Biochemist: The target is a DUF7674 family protein from Edaphocola: MIHKNEAAIAIIDIMPEAEQDIQTALNKGAFAVVQLFTQKIKQLVADERLAMAEQAMKIMDKIYGQGDHLLKLAVEHTFIFSLRSIAARTKNPCFWGCVPMGLYTAYIHQIYRSNI

The starting nanobody, numbered sequentially along its chain, is: QVQLVESGGGSVQAGGSLRLSCVASGDTSSIFLYGWFRQAPGKEREGVAALIRSDGSTYYADSVKGRFTVSLDNAKNTVYLQMNSLKPEDTALYYCAALSRPSPGPLTPDDFDYWGQGTQVTVSA

Here is the predicted structure of the unmutated complex.
């Protein structure tokens, strides 16, 4: 099980240029960390950097799968909830194929809570 | 490619039970989710039940909750729909469907990649 500190380390490892921003968000809590990471992923998609976005989404998938309760809620309420708007930042039809299975499964759960 | 073949349909009196089967073949490891749909004459195809292959989670339309159960036998690549306490309103052609390509949704019939031929269920009063 990982907590917000380990999540921040994992994000900084793949995005070292974001270290100061991640440290500031960490002081505010797990939601702020995940929200910032979500915005970074959205920007990567908008910039058509899908290979890097896929790598970042794999880290988000790890944070979701191995995270404590607050990290899981943060991922659901920020990243999963925003996934359609993130996808809309690109016209590349391959975006959805880049979404890791754990995150896609969580997305499907949210859709099915509203029934078919 | 995935192929789906339904069986187990038939006629039954109200209050009765039926068990539908759907055998999947081909690239079954690529399937994210199995769905059961039904279509009554003159109506649109509607979702009945769904099962997520990776974690076994199940979802049901409100009209069938508590009466229908979807399950998966991974060893046989077979999805079942156990239908209990059947009502005349359940009369329809029942389809098995599979989703293997991620879709933004909402998850409607148009989002599913593979379909079976359908099996008829008729419930008499």
């Amino acid at each position: 099980m990982i907590h917000k500190n380990e999540a921040a380390i994992a994000i900084i490892d793949i995005m070292p240029e974001a270290e100061q921003d991640i440290q500031t968000a960490l002081n505010k809590g797990a939601f702020a960390v995940v929200q910032l990471f979500t915005q970074k992923i959205k920007q990567l998609v908008a910039d058509e950097r899908l290979a890097m976005a896929e790598q970042a989404m794999k880290i988000m998938d790890k944070i979701y799968g191995q995270g404590d309760h607050l990290l899981k809620l943060a991922v659901e309420h920020t990243f999963i909830f925003s996934l359609r708007s993130i996808a809309a930042r690109t016209k590349n039809p391959c975006f959805w194929g880049c979404v890791p299975m754990g995150l896609y499964t969580a997305y499907i759960h949210q859709i099915y809570r509203s029934n078919i | 490619q995935v192929q789906l073949v339904e069986s187990g349909g038939g006629s039954v009196q109200a209050g009765g039970s039926l068990r539908l089967s759907c055998v999947a073949s081909g690239d079954t490891s690529s399937i994210f989710l199995y769905g059961w749909f039904r279509q009554a004459p003159g109506k649109e195809r509607e979702g009945v039940a769904a099962l997520i292959r990776s974690d076994g989670s199940t979802y049901y339309a409100d009209s069938v909750k508590g009466r229908f159960t979807v399950s998966l036998d991974n060893a046989k690549n077979t999805v079942y729909l156990q239908m209990n306490s059947l009502k005349p309103e359940d009369t329809a052609l029942y389809y098995c469907a599979a989703l293997s390509r991620p879709s933004p949704g909402p998850l409607t019939p148009d989002d599913f990649d593979y379909w079976g031929q359908g099996t008829q269920v008729t419930v008499s009063a």

Structural biologist: Every structure and outcome here is a computed prediction, not a laboratory measurement.

Biochemist: The first round makes Asp55Gly and Ser57Gly in the binder's CDR2. Asp55 hydrogen-bonds to target His109, which Ser57 only grazes. Is the variant predicted to improve on the starting design?

Structural biologist: No, it is a step backward. It has no reliable modelled placement, so its contacts are unknown. Glycine cannot supply the aspartate's side-chain bond, and two glycines may also loosen the loop.

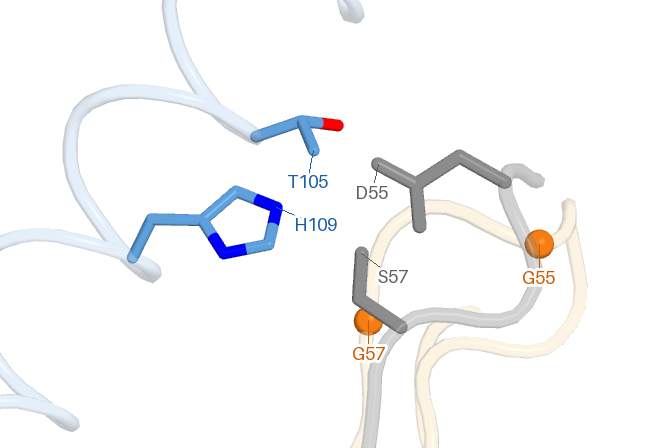
Asp55Gly and Ser57Gly near target Thr105 and His109, with old side chains gray, new ones orange and target residues blue. Here and below, any dashes link polar atoms that lie close in one sampled model; a bond that most other predictions lack is treated as absent in the text.

Biochemist: Next come Ser57Arg, beside target His109, and Pro102Ile in CDR3, where the proline rests against target Trp96 and Tyr104. Briefly, what happens to predicted binding?

Structural biologist: It is badly impaired, and no dependable pose emerges. Arginine might crowd the histidine, or isoleucine might fit poorly against the two aromatic rings, but I cannot separate the effects.

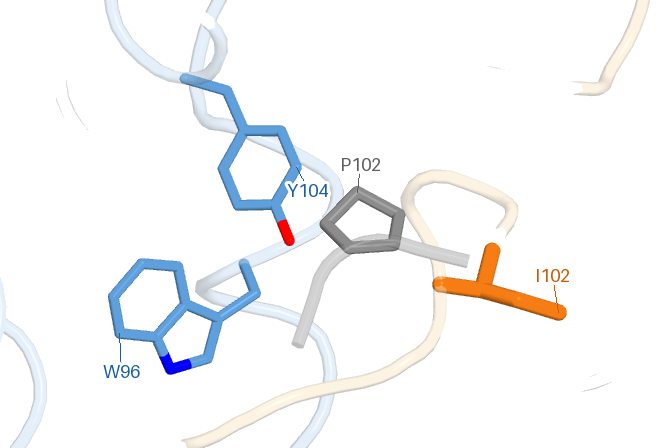
Pro102Ile with target Trp96 and Tyr104, the variant overlaid on the earlier design's pose.

Biochemist: Binder Ile52, in CDR2, lies against Thr105, Ile108 and His109 on a target helix. Could Ile52Thr, with Asp55Gly again removing a bond to that histidine, boost predicted affinity?

Structural biologist: No, it likely reduces it sharply, leaving the placement uncertain. The smaller, more polar threonine probably covers the helix less well. Both pairs containing Asp55Gly lose, which suggests the aspartate matters without isolating it.

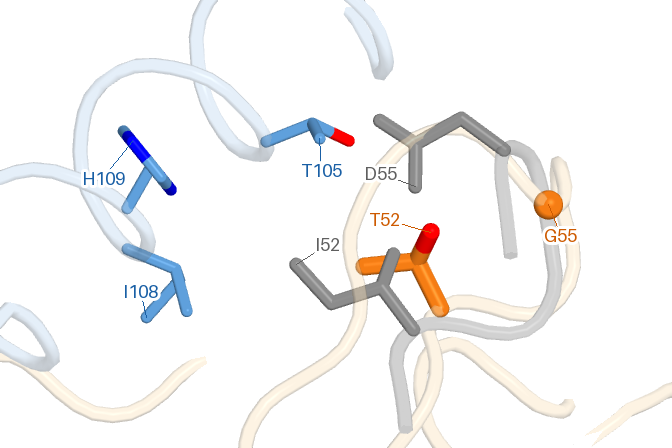
Ile52Thr and Asp55Gly beside target Thr105, Ile108 and His109.

Biochemist: In the binder's CDR1, Phe32 contacts target Met101 and Tyr104. Is Phe32Leu predicted to be an improvement?

Structural biologist: Yes, and it becomes the current lead. Leucine keeps both partners, although binder Gly105 loses a backbone hydrogen bond to target Arg84. A smaller hydrophobic side chain may settle more comfortably here, but the contacts alone do not explain the gain.

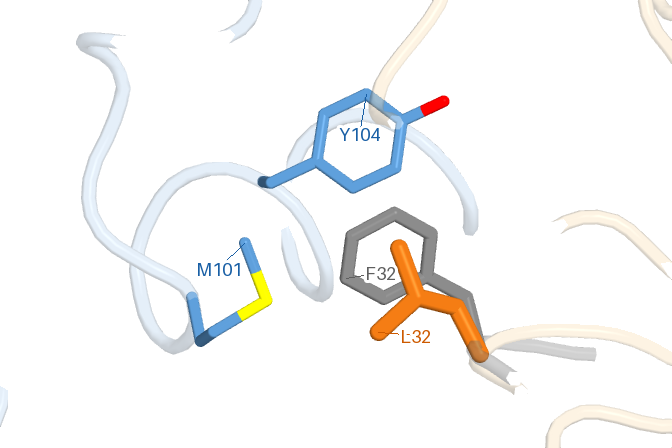
Phe32Leu with target Met101 and Tyr104.

Biochemist: In the current lead's CDR3, Gly105 brushes target Arg84 and Tyr107, while Pro106 lightly touches target Arg84, Ile111 and Asn115. What do Gly105Lys and Pro106Leu do to modelled binding?

Structural biologist: They impair it severely, with no trustworthy pose to inspect. Glycine permits unusual backbone angles and proline restricts them, so replacing both may reshape the turn. Lysine also brings positive charge toward the target's arginine.

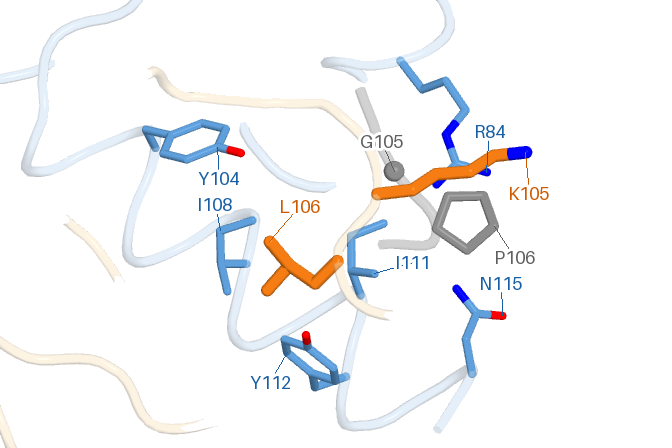
Gly105Lys and Pro106Leu overlaid on the earlier pose, near target Arg84, Ile111, Tyr112 and Asn115.

Biochemist: Binder Ser103 and Pro104 make backbone hydrogen bonds to target Tyr104 and Tyr107 respectively, and the proline leans on target Trp96. Could Ser103Thr with Pro104Met strengthen predicted binding?

Structural biologist: No, the pair likely weakens it greatly, and its contacts cannot be read with confidence. A flexible methionine may fail to hold the backbone as proline does, though threonine could contribute too.

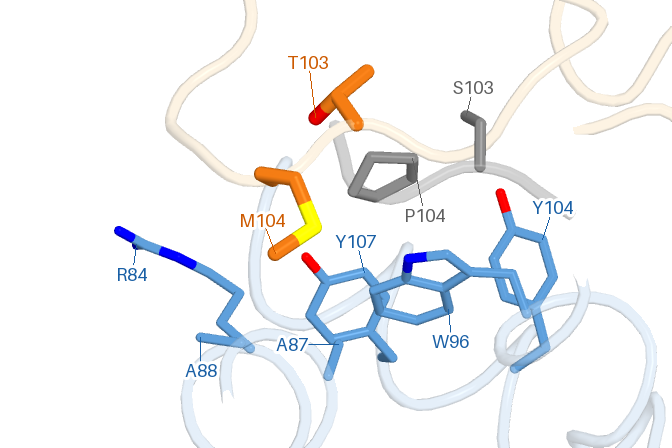
Ser103Thr and Pro104Met near target Arg84, Trp96, Tyr104 and Tyr107.

Biochemist: Now Gly105Lys comes alone, at the position skimming target Arg84 and Tyr107. Is it expected to beat the current lead?

Structural biologist: No, it falls behind. The lysine sits close to target Arg84, so repulsion is a plausible cost. Binder Pro106 gains a backbone hydrogen bond to target Tyr112, but binder Leu32 and Ile52 lose their packing against target Tyr104 and His109 respectively.

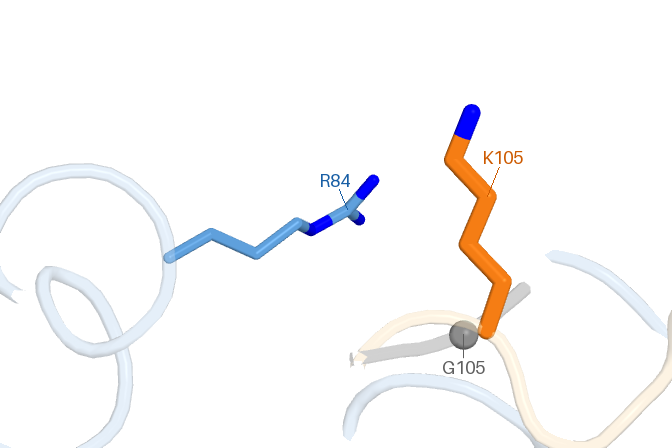
Gly105Lys beside target Arg84.

Biochemist: Binder Tyr59, in CDR2, hydrogen-bonds to target His109 and nestles against target His109, Tyr112 and Ile116. Tyr59Glu comes with Ser103Phe, at the backbone link to target Tyr104. The predicted effect on binding?

Structural biologist: A large loss, with no convincing pose. Glutamate puts a charge where a broad ring covered the target, and phenylalanine may be too bulky for its place in CDR3. Either could be responsible.

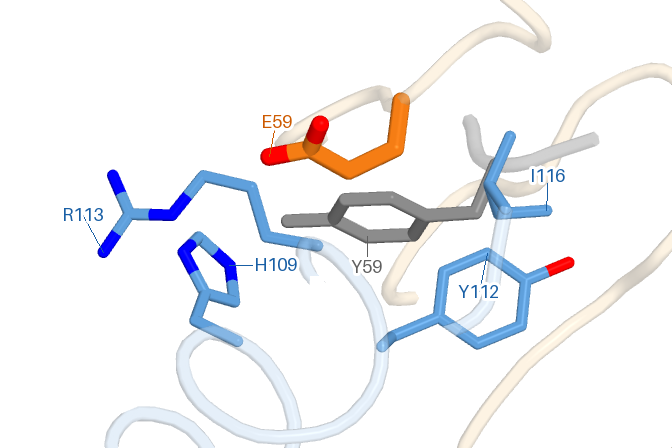
Tyr59Glu with target His109, Tyr112, Arg113 and Ile116.

Biochemist: Leu32Tyr changes the residue touching target Met101 and Tyr104, and Ser103Trp changes the one bonded to that same tyrosine. Could they raise computed affinity?

Structural biologist: No, they likely lower it a great deal. The placement is unreliable, so I can only infer that two larger rings overcrowd the space around target Tyr104.

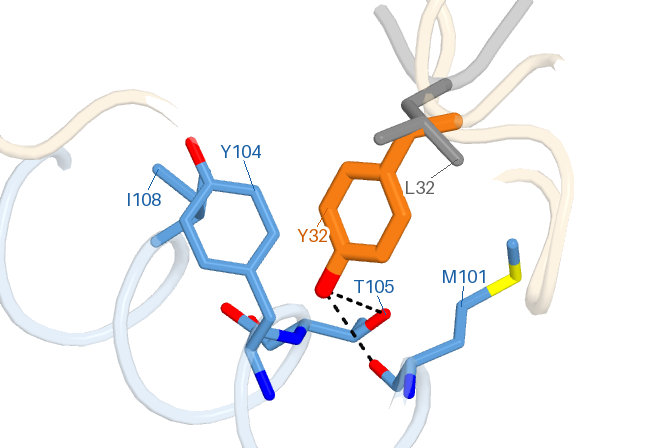
Leu32Tyr near target Met101, Tyr104, Thr105 and Ile108.

Biochemist: Ser103Trp, next to target Tyr104, now pairs with Leu107Phe. That CDR3 leucine sits against target Ile108 and Tyr112. Is this predicted to improve on the current lead?

Structural biologist: No, it is a long step backward, again without a settled pose. Every pair with an aromatic residue at binder position 103 fares very badly, hinting at limited room, so I cannot judge Leu107Phe separately.

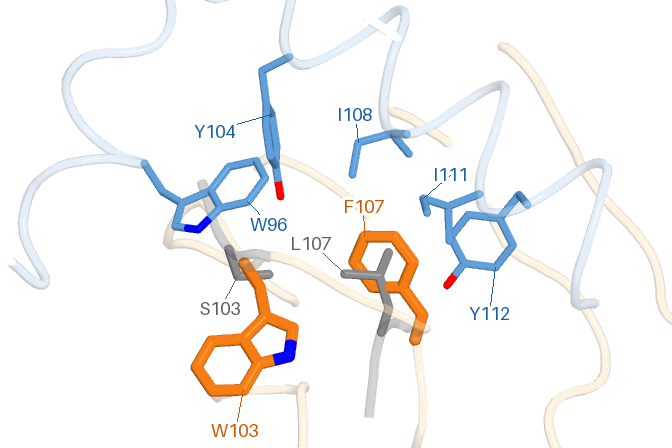
Leu107Phe and Ser103Trp with target Trp96, Tyr104, Ile108, Ile111 and Tyr112.

Biochemist: Tyr59Phe removes the hydroxyl from the ring contacting target His109, Tyr112 and Ile116, while Ser103Met lengthens the residue bonded to target Tyr104. In short, their effect on predicted binding?

Structural biologist: They impair it. Binder Phe59 still lies against target His109 and Tyr112 but loses the hydrogen bond and the packing with target Ile116. Binder Met103 keeps its backbone bond, and binder Ser57 gains a bond to target His109. The missing hydroxyl is a plausible cause, though methionine may share the blame.

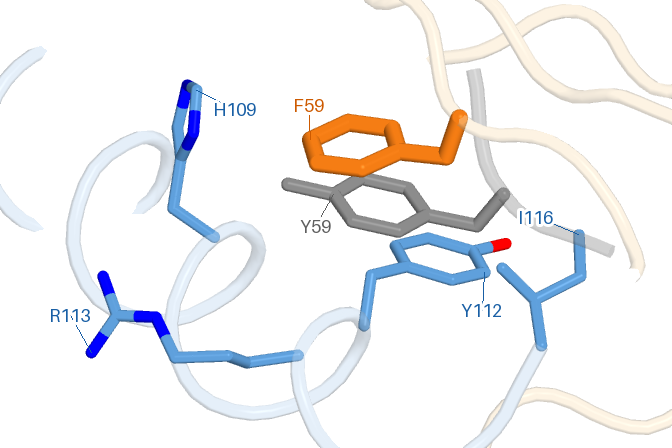
Tyr59Phe beside target His109, Tyr112, Arg113 and Ile116.

Biochemist: Binder Pro106 makes only glancing contact with target Arg84, Ile111 and Asn115. Could Pro106Phe boost expected affinity?

Structural biologist: No, it likely reduces it. The new ring reaches target Ile108 and Tyr112, and binder Ser103 gains a hydrogen bond to target Tyr104, but binder Leu33 loses its packing with target Tyr112. The added contacts may be worth less than the loop shape proline provides.

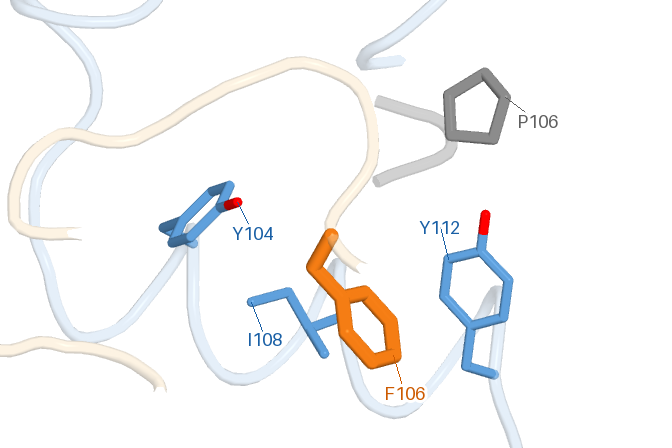
Pro106Phe near target Tyr104, Ile108 and Tyr112, with the old binder overlaid on the new pose.

Biochemist: Next are Ser29Phe, at a CDR1 position with no consistent target contact, and Pro102Lys, replacing the proline against target Trp96 and Tyr104. Is the variant predicted to surpass the current lead?

Structural biologist: Yes, it is an improvement, and both edits join Phe32Leu in the current lead. Binder Lys102 keeps both aromatic partners and adds a hydrogen bond to the backbone of target Val99. Its carbon chain can lie along the rings while its amine reaches a carbonyl, something isoleucine cannot offer. That may explain the gain, although binder Phe29, still without a lasting contact, could help indirectly.

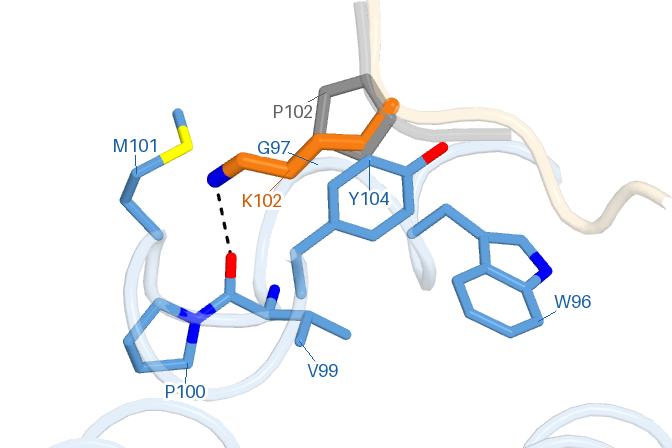
Pro102Lys with target Trp96, Val99, Met101 and Tyr104.

Biochemist: Ser103Val alters the residue whose backbone bonds to target Tyr104. With it comes Phe112Tyr in the binder's CDR3, where the phenylalanine has no stable target contact. What happens to modelled binding?

Structural biologist: It improves, and both edits enter the current lead. Valine retains the backbone bond, and binder Tyr112 just brushes the target's own Tyr112, which loses its packing with binder Leu33. These contacts do not explain the gain. Compact, branched valine might steady the loop, but similarly shaped threonine loses when paired with Pro104Met, and neither new edit is isolated.

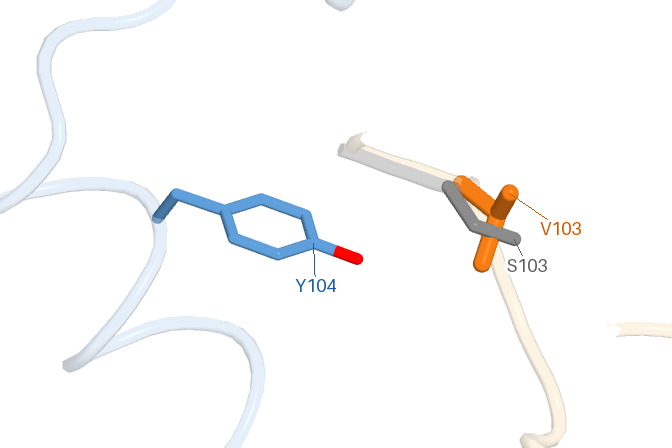
Ser103Val beside target Tyr104.

Biochemist: Gly105Lys and Pro106Leu return on this new background, where both old residues graze target Ile111 and the glycine also skims target Arg84. Could they boost predicted binding here?

Structural biologist: No, they likely cut it steeply. Leucine meets target Ile108 and Tyr112 and makes a backbone hydrogen bond to the latter. However, lysine finds no steady partner, and binder Pro104 loses the backbone bond it makes to target Arg84 in the current lead. A distorted turn would fit these changes.

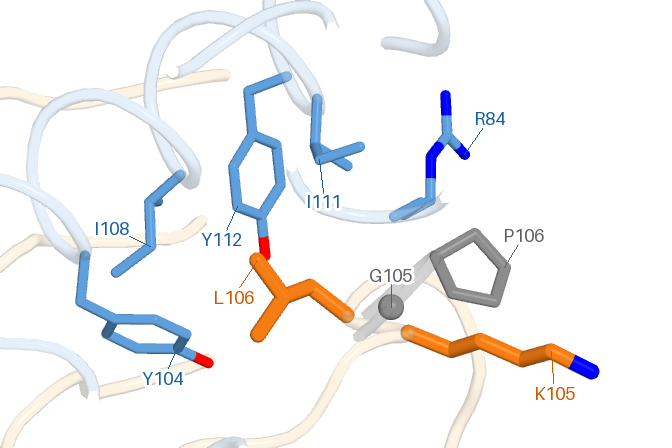
Gly105Lys and Pro106Leu with target Arg84, Tyr104, Ile108, Ile111 and Tyr112.

Biochemist: Pro106Leu, at that light contact with target Ile111, now accompanies Thr58Glu, at a CDR2 position with no regular target partner. Is this expected to improve on the current lead?

Structural biologist: No, it is a step back. Leucine makes the same contacts with target Ile108 and Tyr112, and the pose shifts. Binder Tyr59 picks up target Ile108, and binder Lys102 picks up target Met101. Meanwhile, binder Ala50 leaves target Tyr112, and binder Ser54 and Asp55 lose their hydrogen bonds to target Thr105 and His109. The new packing seems to cost CDR2 part of its grip, though the glutamate may also play a part.

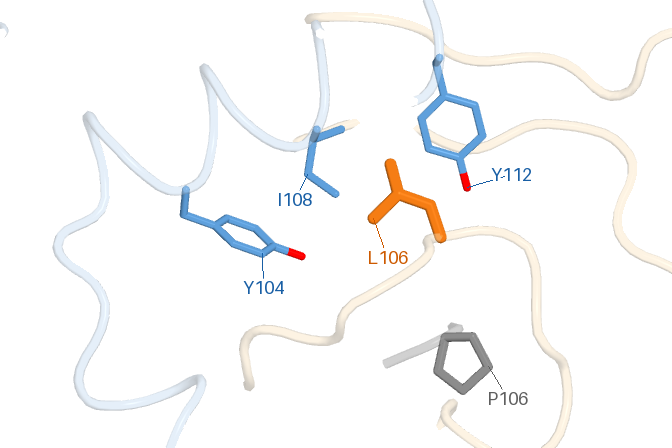
Pro106Leu near target Tyr104, Ile108 and Tyr112, with the old binder superimposed on the new pose.

Biochemist: Which design comes out best overall?

Structural biologist: The one carrying Ser29Phe, Phe32Leu, Pro102Lys, Ser103Val and Phe112Tyr. It is predicted to be far better than the start, with a confidently modelled interface: QVQLVESGGGSVQAGGSLRLSCVASGDTFSILLYGWFRQAPGKEREGVAALIRSDGSTYYADSVKGRFTVSLDNAKNTVYLQMNSLKPEDTALYYCAALSRKVPGPLTPDDYDYWGQGTQVTVSA

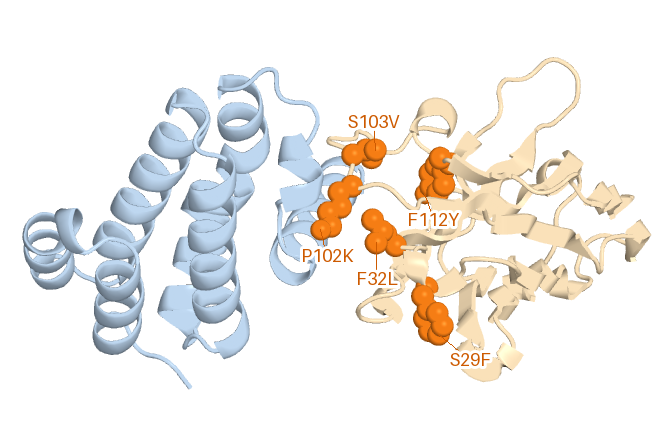
The whole final complex, with the target pale blue, the binder pale orange and side chains that differ from the start as orange spheres.

Biochemist: So what does this target want from a binder?

Structural biologist: The predictions favor hydrophobic cover for its helix, edged with hydrogen bonds. Binder Ala50, Ile52, Tyr59 and Leu107 together cover target Ile108, His109, Ile111 and Tyr112. Binder Asp55 and Tyr59 bond to target His109, and binder Ser54 to target Thr105. Against target Met101, leucine is preferred to phenylalanine at binder position 32.

In CDR3, the favored design has Lys102 lying along target Trp96 and Tyr104 while reaching the backbone of target Val99, followed by a compact Val103, though each arrives with a second edit. Binder Val103 and Pro104 supply backbone bonds to target Tyr104, Tyr107 and Arg84, and binder Gly105 and Pro106 are best kept despite their faint contacts.

The predictions argue against positive charge near target Arg84 and larger hydrophobic residues at binder position 106. On the weaker evidence of paired edits, they also discourage aromatic bulk at binder position 103 and removing the groups that hydrogen-bond to target His109.